# Fitting an antibody Fv to the methionine-rich face of a sterol-binding protein

The site on this sterol-binding protein from Hyphomonas pacifica posed a problem of shape. It was largely helical and rich in methionine, whose flexible, nonpolar side chain gives a partner little directional guidance. A binder had to cover that greasy surface while accommodating the polar groups around it.

Target sequence: MDLAELTAKADSAVEPGGDFTKKVKFDFGDVGKLFIDGAAGKADNSDGDADATIKVTWDDFVKIAQGAMDPTMAFMQGKLKVEGDMSVAMQLQSLMKKFA

Starting Fv: VH: QVQLVQSGAEVKKPGASVKVSCKASGYIFTYYITNWVRQATGQGLEWMGGMLEPRDLIGYAQKFQGRVTMTTNTAISTAYMELSSLRSEDTAVYYCVRERFNLWSLKDKEEVEPWGQGTLVTVSS VL: QSVLTQPPSASGTPGQRVTISCSGSSSNIRYGFVSWYQQLPGTAPKLLIYSNDNRPSGVPDRFSGSKSGTSASLAIGGLQSEDEADYYCAALFFSLQLFRVFGGGTRLTVL

Folding the sequences together gives this model.
């Protein structure tokens, strides 16, 4: 799975009026970004303002999405960093299940 | 078994400070929030603050901001809550509570949320 | 300031099903994690429900939690005399910092 495939999955998974209404940005460094507008029900690769930014390498993100790495452990080890509203990270559980 | 044991009851004068300790035994918690909650006689539960270790994410209730300090000594599995400038309305039982922190966890684990036995702090002249 | 609202009292007879409501907001209930506590007189509170609808080991399945929008509910089926206690909802959430709030409590009387 590459970033383009993930972005298409995220765009299909996020619906207007669904449970996730925040703006979140995943920053994979040189690989790129995934921007999710929960209220609009859209995802793209823009570098917009978000309620929270999740900084993680692409390889670590893939491991987390596959269930091979625990996101709480990654956060505590500094492999995953959250900038902005920490509560957005706590709302991602159902969305992350859709990326599997 | 996880058990939280708090320091003993204290009697303080108005204007003093109190520091209550909370020692965990039976398991070392590395991904938890330690909360402090108080309850005056005949009243409800009142959250004072909490700390997520080791990321130093601390939240204090607005009512106690500036008077409460929460710290830990991980070498002895002990959390501390210090409340300064005590008044008679601070007379209460003070509880420590540990709860698991789960950043978007995809796995539901059985939760054990131990409470300490409570520490009565009496503020009187 | 975030506040969780519970009815101050509830009652039922043995064998009945009683529900206790807890009203909050998007930031504390909708996007947070709700828990419920039972407090018997003279004791520390005991966790009944965590993460909205999960029971700890040792809590009977007649206790159940649910959450919809900005409200949460504790249901007690097959009411028993030992269920007479104070019940608190609580929510864990983040808004620039860690927050936990409690409802004002509901005194349940078993008639």
């Amino acid at each position: 799975m590459d970033l383009a495939e993930l972005t298409a999955k995220a765009d299909s998974a996020v619906e207007p009026g669904g449970d996730f209404t925040k703006k979140v940005k995943f920053d994979f460094g040189d690989v790129g970004k995934l921007f999710i507008d929960g209220a609009a029900g859209k995802a793209d690769n823009s570098d917009g303002d978000a309620d929270a930014t999740i900084k993680v390498t692409w390889d670590d993100f893939v491991k987390i999405a596959q269930g091979a790495m625990d996101p709480t452990m990654a956060f505590m080890q500094g492999k995953l960093k959250v900038e902005g509203d920490m509560s957005v990270a706590m709302q991602l559980q159902s969305l992350m299940k859709k990326f599997a | 078994q996880v058990q939280l044991v708090q320091s003993g009851a204290e009697v303080k004068k108005p204007g003093a400070s109190v520091k209550v300790s909370c020692k965990a035994s039976g398991y070392i918690f590395t991904y938890y929030i330690t909360n402090w909650v108080r309850q005056a006689t005949g009243q409800g539960l009142e959250w004072m603050g909490g700390m997520l270790e080791p990321r130093d994410l601390i939240g204090y209730a607005q009512k106690f901001q500036g008077r409460v300090t929460m710290t830990t000594n991980t070498a002895i599995s002990t959390a501390y809550m210090e409340l300064s400038s005590l008044r008679s309305e601070d007379t209460a039982v003070y509880y420590c509570v540990r709860e698991r922190f789960n950043l978007w966890s995809l796995k539901d684990k059985e939760e054990v949320e131990p409470w300490g036995q409570g520490t009565l702090v009496t503020v009187s002249s | 300031q975030s506040v969780l609202t519970q009815p101050p009292s509830a009652s039922g007879t043995p064998g009945q099903r009683v529900t206790i409501s807890c009203s909050g907001s998007s930031s504390n209930i909708r996007y947070g994690f709700v828990s419920w506590y039972q407090q018997l007189p003279g004791t520390a509170p005991k966790l009944l429900i965590y993460s909205n609808d999960n029971r700890p080991s040792g809590v009977p399945d007649r206790f159940s939690g649910s959450k919809s929008g900005t409200s949460a509910s504790l249901a007690i089926g097959g009411l028993q005399s030992e269920d007479e206690a104070d019940y608190y909802c609580a929510a864990l959430f983040f808004s620039l910092q860690l927050f936990r709030v409690f409802g004002g409590g509901t005194r349940l009387t078993v008639l």

Every structure and outcome here was computed with a predictive model, not measured. Numbering runs sequentially along each chain, not by an antibody scheme. Binder residues are marked HC (heavy chain) or LC (light chain), and unmarked residues belong to the target.

In the starting design, CDR-H3 placed HC Phe101, HC Leu103 and HC Trp104 against the target helices. CDR-H1 and CDR-H2 met the area around Met76, and the light chain lay near Met90.

## Trial 1: HC F101G + HC L103M

HC Phe101 packed against Thr72, Phe75 and Met90. HC Leu103 touched Thr72, Phe75 and Ala89, and its backbone hydrogen-bonded to Thr72. The variant scored below the starting design and had no reliable docking position. Glycine probably left a gap and loosened the loop, though the methionine may have contributed.

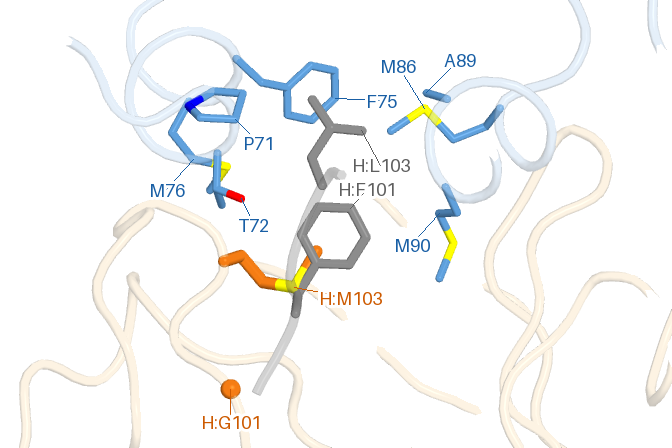
HC F101G + HC L103M are overlaid on the earlier pose near Thr72, Phe75 and Met90, with old side chains gray, new ones orange and target residues blue. Here and below, any dashes link polar atoms that lie close in one sampled model; the discussion ignores those that don't recur across predictions.

## Trial 2: HC T30A + HC L57F + HC F101M

Of the residues replaced, only HC Phe101 had steady contacts, with Thr72, Phe75 and Met90. The calculation disfavored the combination and could not place it confidently. Methionine preserved nonpolar character but may have lacked the ring's rigid shape; the other mutations were not tested separately.

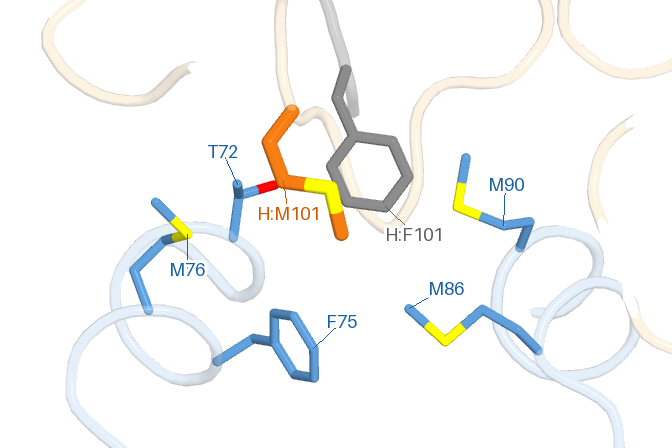
HC F101M is shown with Thr72, Phe75, Met76, Met86 and Met90.

## Trial 3: HC E53M + HC R55I + HC F101E

HC Glu53 grazed Met76, HC Arg55 lay against Phe75 and Met76, and HC Phe101 spanned Thr72, Phe75 and Met90. These mutations were predicted to destabilize the complex, and the binding mode became uncertain. Burying a carboxylate among nonpolar side chains was a likely cost, although CDR-H2 had changed too.

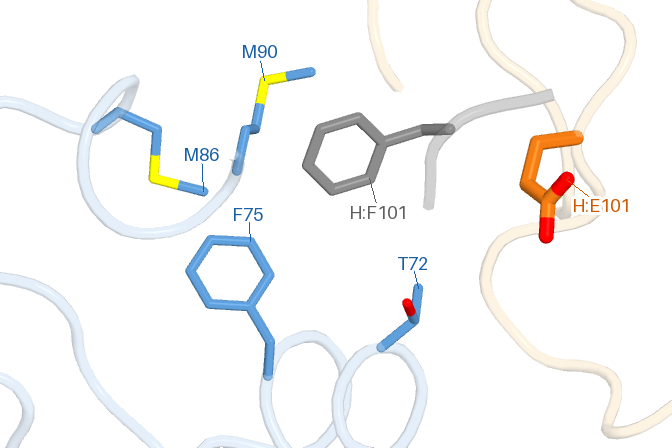
HC F101E is overlaid on the earlier pose beside Thr72, Phe75, Met86 and Met90.

## Trial 4: HC W104T + LC F33L

HC Trp104 sat in a pocket lined by Ile54, Ile64, Pro71, Leu80, Ala89, Leu92, Gln93 and Met96, while LC Phe33 touched Met90. By the model, the variant was less likely to bind. No dependable pose emerged, plausibly because threonine was too small to fill the indole's space.

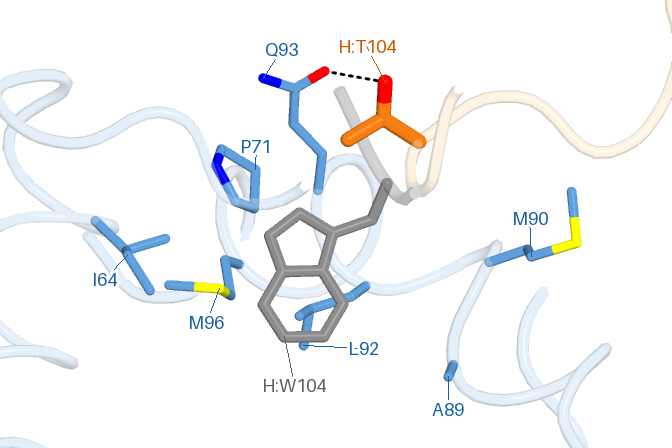
HC W104T is shown among Ile64, Pro71, Leu92, Gln93 and Met96.

## Trial 5: LC N52D

LC Asn52, in CDR-L2, had no persistent contact with the target. With aspartate there, the modelled interface improved, and this design became the current lead.

LC Asp52 made no steady contact either. Elsewhere, HC Leu106 gained Pro71 and Lys97, HC Leu57 gained Phe75, and HC Leu103 lost Phe75. The added charge may have acted indirectly, but the contacts did not reveal how.

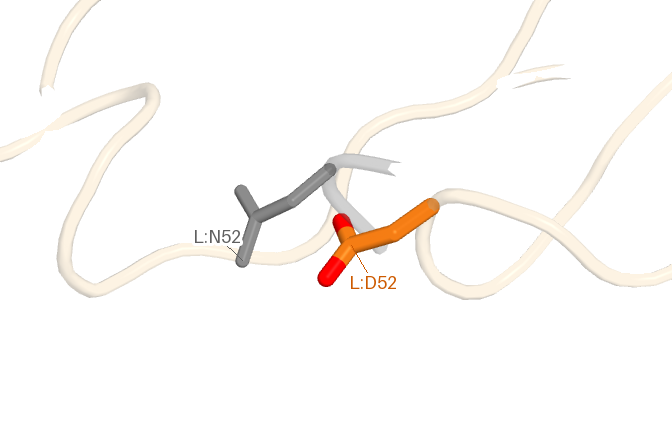
LC N52D is shown with no target residue near enough to draw.

## Trial 6: HC R55K + LC F33Q

HC Arg55 rested on Phe75 and Met76, and LC Phe33 on Met90. The pair scored above the current lead and was carried forward.

HC Lys55 kept that packing and added a hydrogen bond to the Phe75 backbone. A long basic side chain suits such an edge, laying its carbon chain on nonpolar neighbors while its tip reaches a carbonyl. LC Gln33 still touched Met90, so that contact did not require a ring. Neither mutation could be credited alone.

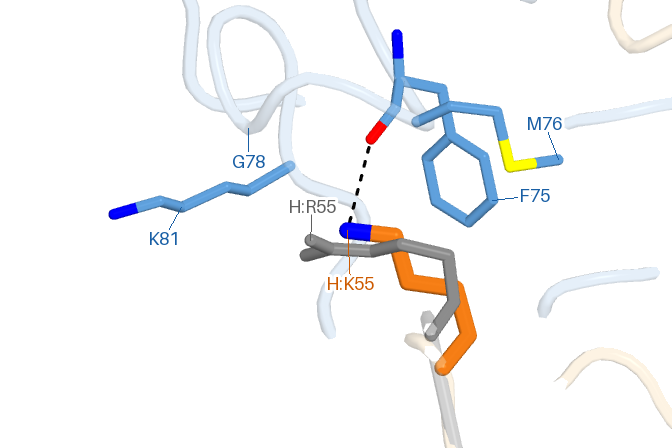
HC R55K is shown beside Phe75, Met76, Gly78 and Lys81.

## Trial 7: HC L57A + HC F101L

In the current lead, HC Leu57 only brushed Met86. HC Phe101 packed against Phe75, Met76 and Met90, with a backbone hydrogen bond to Thr72. The variant scored far below the current lead and could not be docked with confidence. Shrinking both side chains together may have removed too much nonpolar surface.

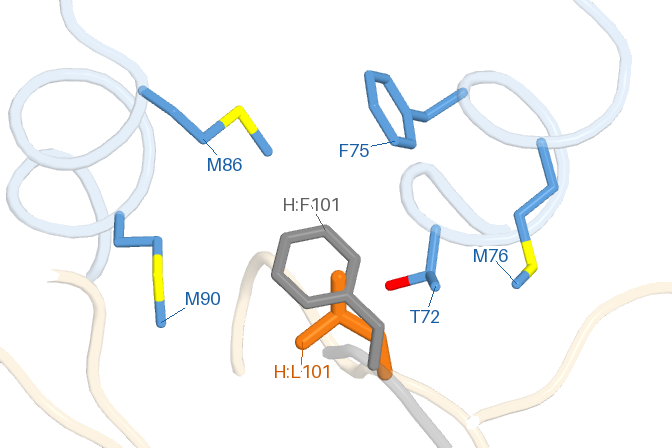
HC F101L is shown with Thr72, Phe75, Met76, Met86 and Met90.

## Trial 8: HC F101D + HC L106F

This trial replaced HC Phe101, on Phe75, Met76 and Met90, and HC Leu106, on Pro71, Met96 and Lys97. The calculation strongly disfavored it and settled on no clear pose. Aspartate probably paid heavily for shedding water in a nonpolar patch, and the larger ring at HC position 106 may have added crowding.

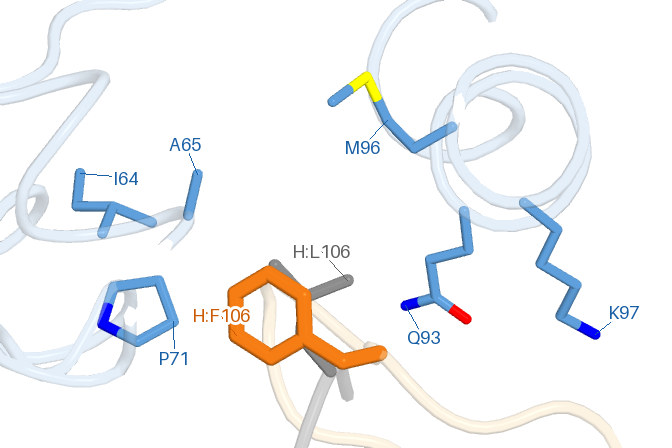
HC L106F is shown near Ile64, Pro71, Met96 and Lys97.

## Trial 9: HC Y31E + HC D56G + HC V112T

HC Tyr31 covered Met73, Met76 and Gln77, whereas HC Asp56 and HC Val112 had no stable contacts. The modelled interface deteriorated sharply.

HC Glu31 retained only Met73. HC Phe101 also lost Met76, and LC Gln33 lost Met90. Reduced coverage of the methionines was a plausible cause, though the other mutations could have altered loop shape.

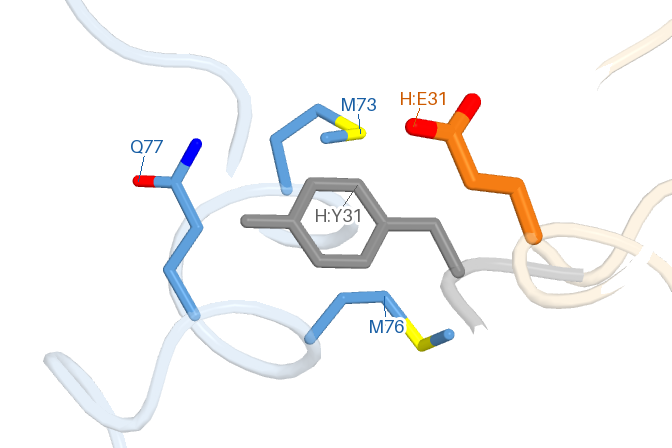
HC Y31E is shown beside Met73, Met76 and Gln77.

## Trial 10: HC K55R + HC L106D

HC Lys55 packed on Phe75 and Met76 and bonded to the Phe75 backbone; HC Leu106 met Pro71, Met96 and Lys97. The double mutation was predicted to destabilize the complex.

HC Arg55 reproduced lysine's contacts, including the hydrogen bond, while HC Asp106 merely skimmed Gln93 and Lys97 without forming a salt bridge. Lost leucine packing was therefore the likelier cause, despite new contacts from HC Leu103 to Phe75 and LC Tyr31 to Lys22.

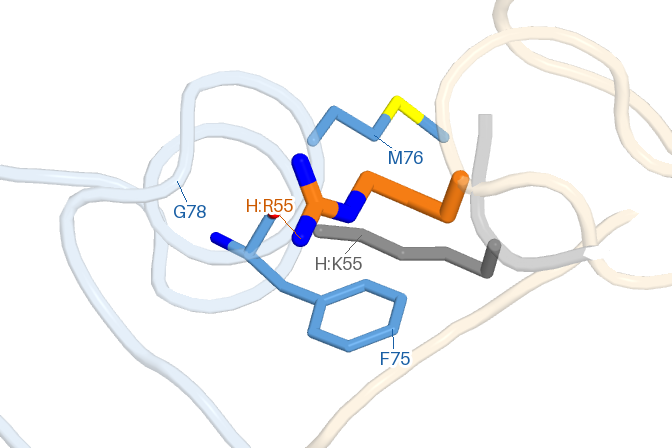
HC K55R is shown with Phe75, Met76 and Gly78.

## Trial 11: HC L52K + HC F101L + LC Y31T

HC Leu52 touched Met76, HC Phe101 bridged Phe75, Met76 and Met90, and LC Tyr31 lay on Gln91. The variant scored below the current lead.

HC Leu101 held Phe75 and Met76 but lost Met90 and the Thr72 hydrogen bond. HC Lys52 gained a bond to the Met76 backbone, yet HC Lys55 lost hold of Phe75 and HC Tyr31 left Met76. LC Thr31 kept Gln91. Leucine thus allowed a defined pose here, but seemed too short to span the patch.

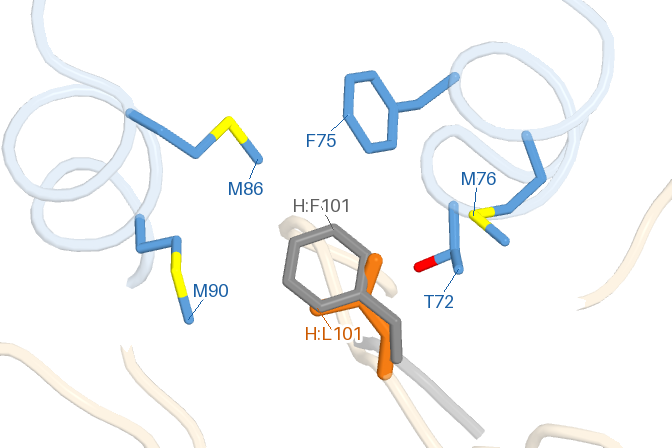
HC F101L is shown among Thr72, Phe75, Met76, Met86 and Met90.

## Trial 12: HC W104I + HC S105Y + LC Q33Y

HC Trp104 filled its pocket and hydrogen-bonded to the Ala89 backbone. The HC Ser105 backbone bonded to Gln93, and LC Gln33 touched Met90. The model rated this variant much less likely to bind and gave it no trustworthy orientation. Isoleucine offers neither the indole's breadth nor its hydrogen-bond donor, a likely handicap, although the new tyrosines may also have interfered.

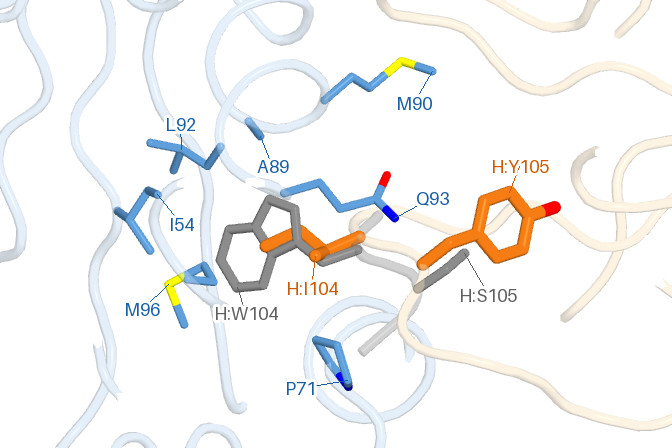
HC W104I + HC S105Y are shown near Ile54, Pro71, Ala89, Gln93 and Met96.

## Trial 13: HC Y31E

This mutation was now tested alone, removing the ring that covered Met73, Met76 and Gln77. It was disfavored by the calculation.

HC Glu31 again reached only Met73, suggesting that a charged, narrower side chain covered this surface poorly. The decline was smaller than in trial 9, so HC D56G, HC V112T or both had probably added harm there without touching the target.

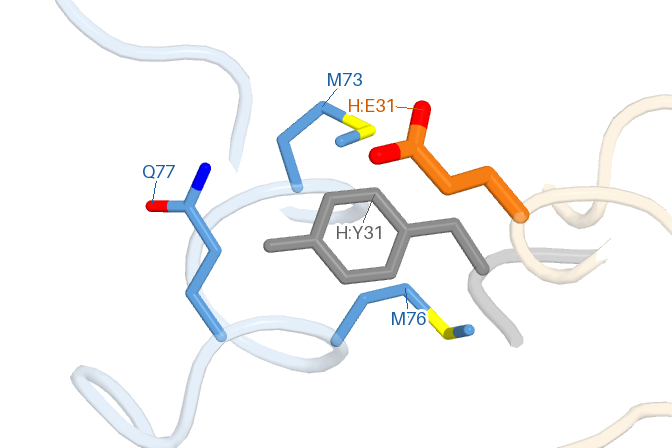
HC Y31E is shown with Met73, Met76 and Gln77.

## Trial 14: HC L52N + HC F101I + LC Y31R

The outgoing residues were HC Leu52 on Met76, HC Phe101 on Phe75, Met76 and Met90, and LC Tyr31 on Gln91. The modelled interface deteriorated.

HC Ile101 kept the Thr72 bond and Met90, but exchanged Phe75 and Met76 for Met86, roughly the opposite side of the patch from leucine in trial 11. HC Asn52 stayed on Met76. LC Arg31 formed a salt bridge with Asp85 and a backbone bond to Gln91, while HC Trp104 lost its Ala89 bond and HC Leu106 left Pro71. The peripheral gains apparently could not offset the disturbed center.

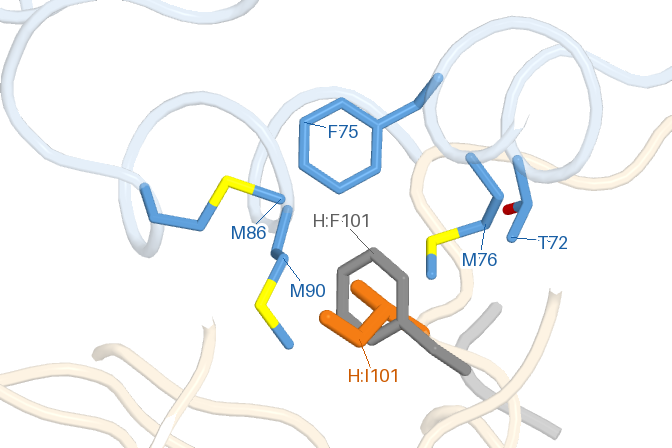
HC F101I is shown beside Thr72, Phe75, Met76, Met86 and Met90.

## Trial 15: HC P54G + HC S105I

HC Pro54 no longer had a steady contact, and HC Ser105 bonded to Gln93 through its backbone. Together the mutations were predicted to stabilize the complex, and the variant became the current lead.

HC Ile105 kept the backbone bond, and HC Gly54 remained off the target. The contacts left the gain unexplained; altered loop preferences were one possibility.

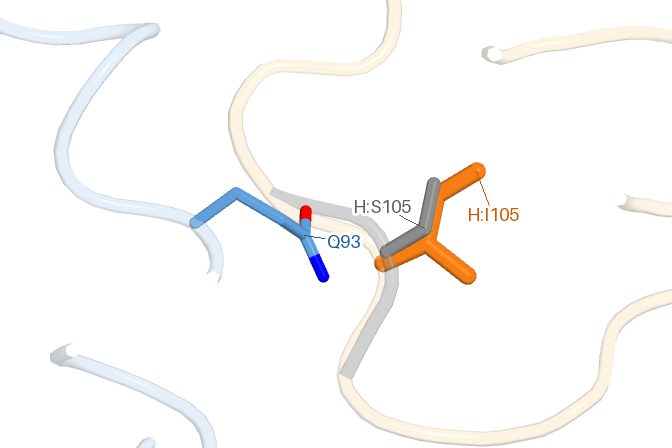
HC S105I is shown next to Gln93.

## Trial 16: HC D108P + HC E110D + LC L96G

HC Asp108, HC Glu110 and LC Leu96 all lacked lasting target contacts. The variant scored above the current lead and replaced it.

None of the new residues engaged the target steadily either. Proline might have stiffened CDR-H3 in a useful shape, but neither the contacts nor a single mutation established this.

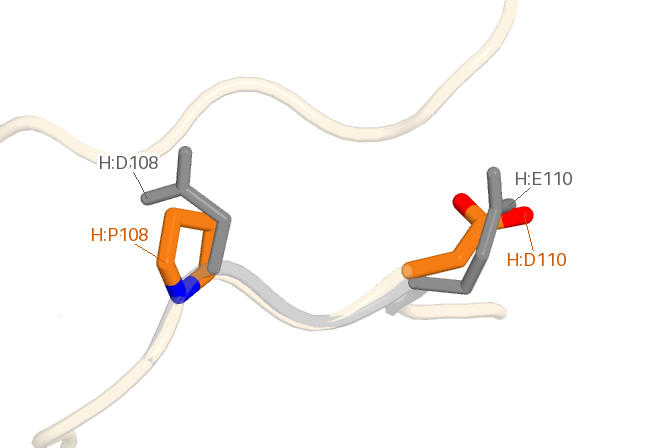
HC D108P + HC E110D are shown with no target residue within drawing range.

## Trial 17: HC W104M + LC F94Y

HC Trp104 contacted Ile54, Pro71, Leu80, Leu92, Gln93 and Met96 and bonded to the Ala89 backbone. LC Phe94 lay on Met86 and Met90. The pair was predicted to destabilize the complex greatly.

HC Met104 reached Phe26 and Phe61, but kept only Leu80 and Leu92 of the old contacts. LC Tyr94 lost Met90, HC Leu106 left Pro71 and Lys97, and HC Lys107 lost its bond to the Gly67 backbone. A slim chain could apparently enter the pocket without bracing the surrounding loop, though the tyrosine's share was unknown.

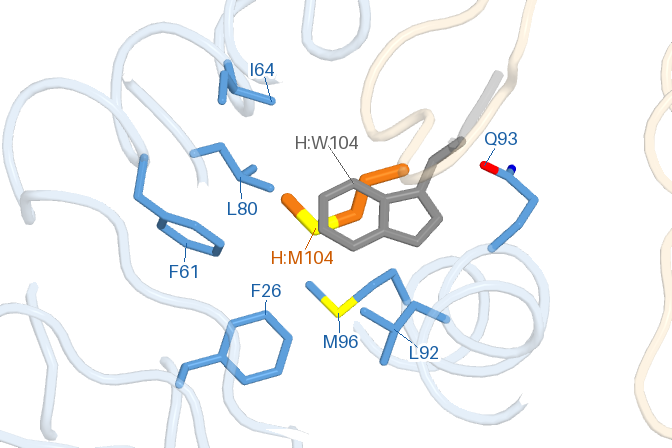
HC W104M is shown among Phe26, Phe61, Leu80, Leu92 and Met96.

## What the predictions favor at this site

The best design came from trial 16 and scored far above the start, with a confidently predicted interface. It carried HC P54G + HC R55K + HC S105I + HC D108P + HC E110D and LC F33Q + LC N52D + LC L96G.

Final Fv: VH: QVQLVQSGAEVKKPGASVKVSCKASGYIFTYYITNWVRQATGQGLEWMGGMLEGKDLIGYAQKFQGRVTMTTNTAISTAYMELSSLRSEDTAVYYCVRERFNLWILKPKDEVEPWGQGTLVTVSS VL: QSVLTQPPSASGTPGQRVTISCSGSSSNIRYGQVSWYQQLPGTAPKLLIYSDDNRPSGVPDRFSGSKSGTSASLAIGGLQSEDEADYYCAALFFSGQLFRVFGGGTRLTVL

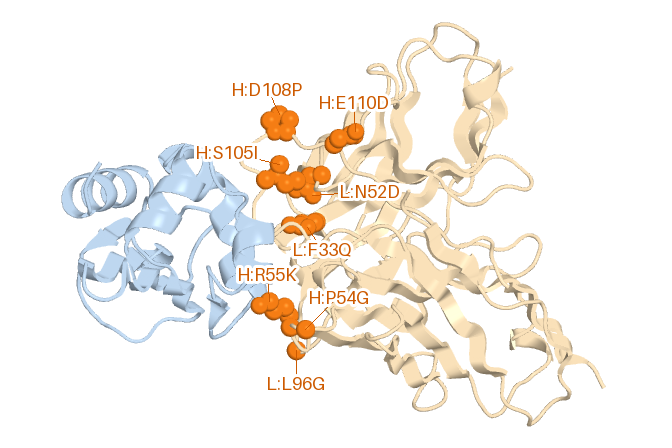
The final complex is shown with the target pale blue, the binder pale orange and side chains that differ from the start as orange spheres.

The predictions favored broad aromatic side chains at the center: HC Trp104 in the pocket, bonded to Ala89, and HC Phe101 across Phe75, Met76 and Met90. Every variant replacing either scored lower, although each carried other mutations. HC Tyr31, over Met73 and Met76, was preferred to glutamate in a direct comparison. Nonpolar support came from HC Leu106 near Pro71 and Met96, HC Leu52 on Met76, and LC Phe94 on Met86 and Met90.

Polar contacts framed this core in the final model. HC Lys55 bonded to the Phe75 backbone and HC Lys107 to that of Gly67, while HC Arg100 and HC Lys109 formed salt bridges with Asp70. The backbones of HC Leu103 and HC Ile105 held Thr72 and Gln93.

The calculations argued against shrinking the central rings, putting acidic side chains on the nonpolar patches, or trading central packing for a peripheral salt bridge. They favored keeping that core intact and varying its edges and the loop positions outside the contact surface.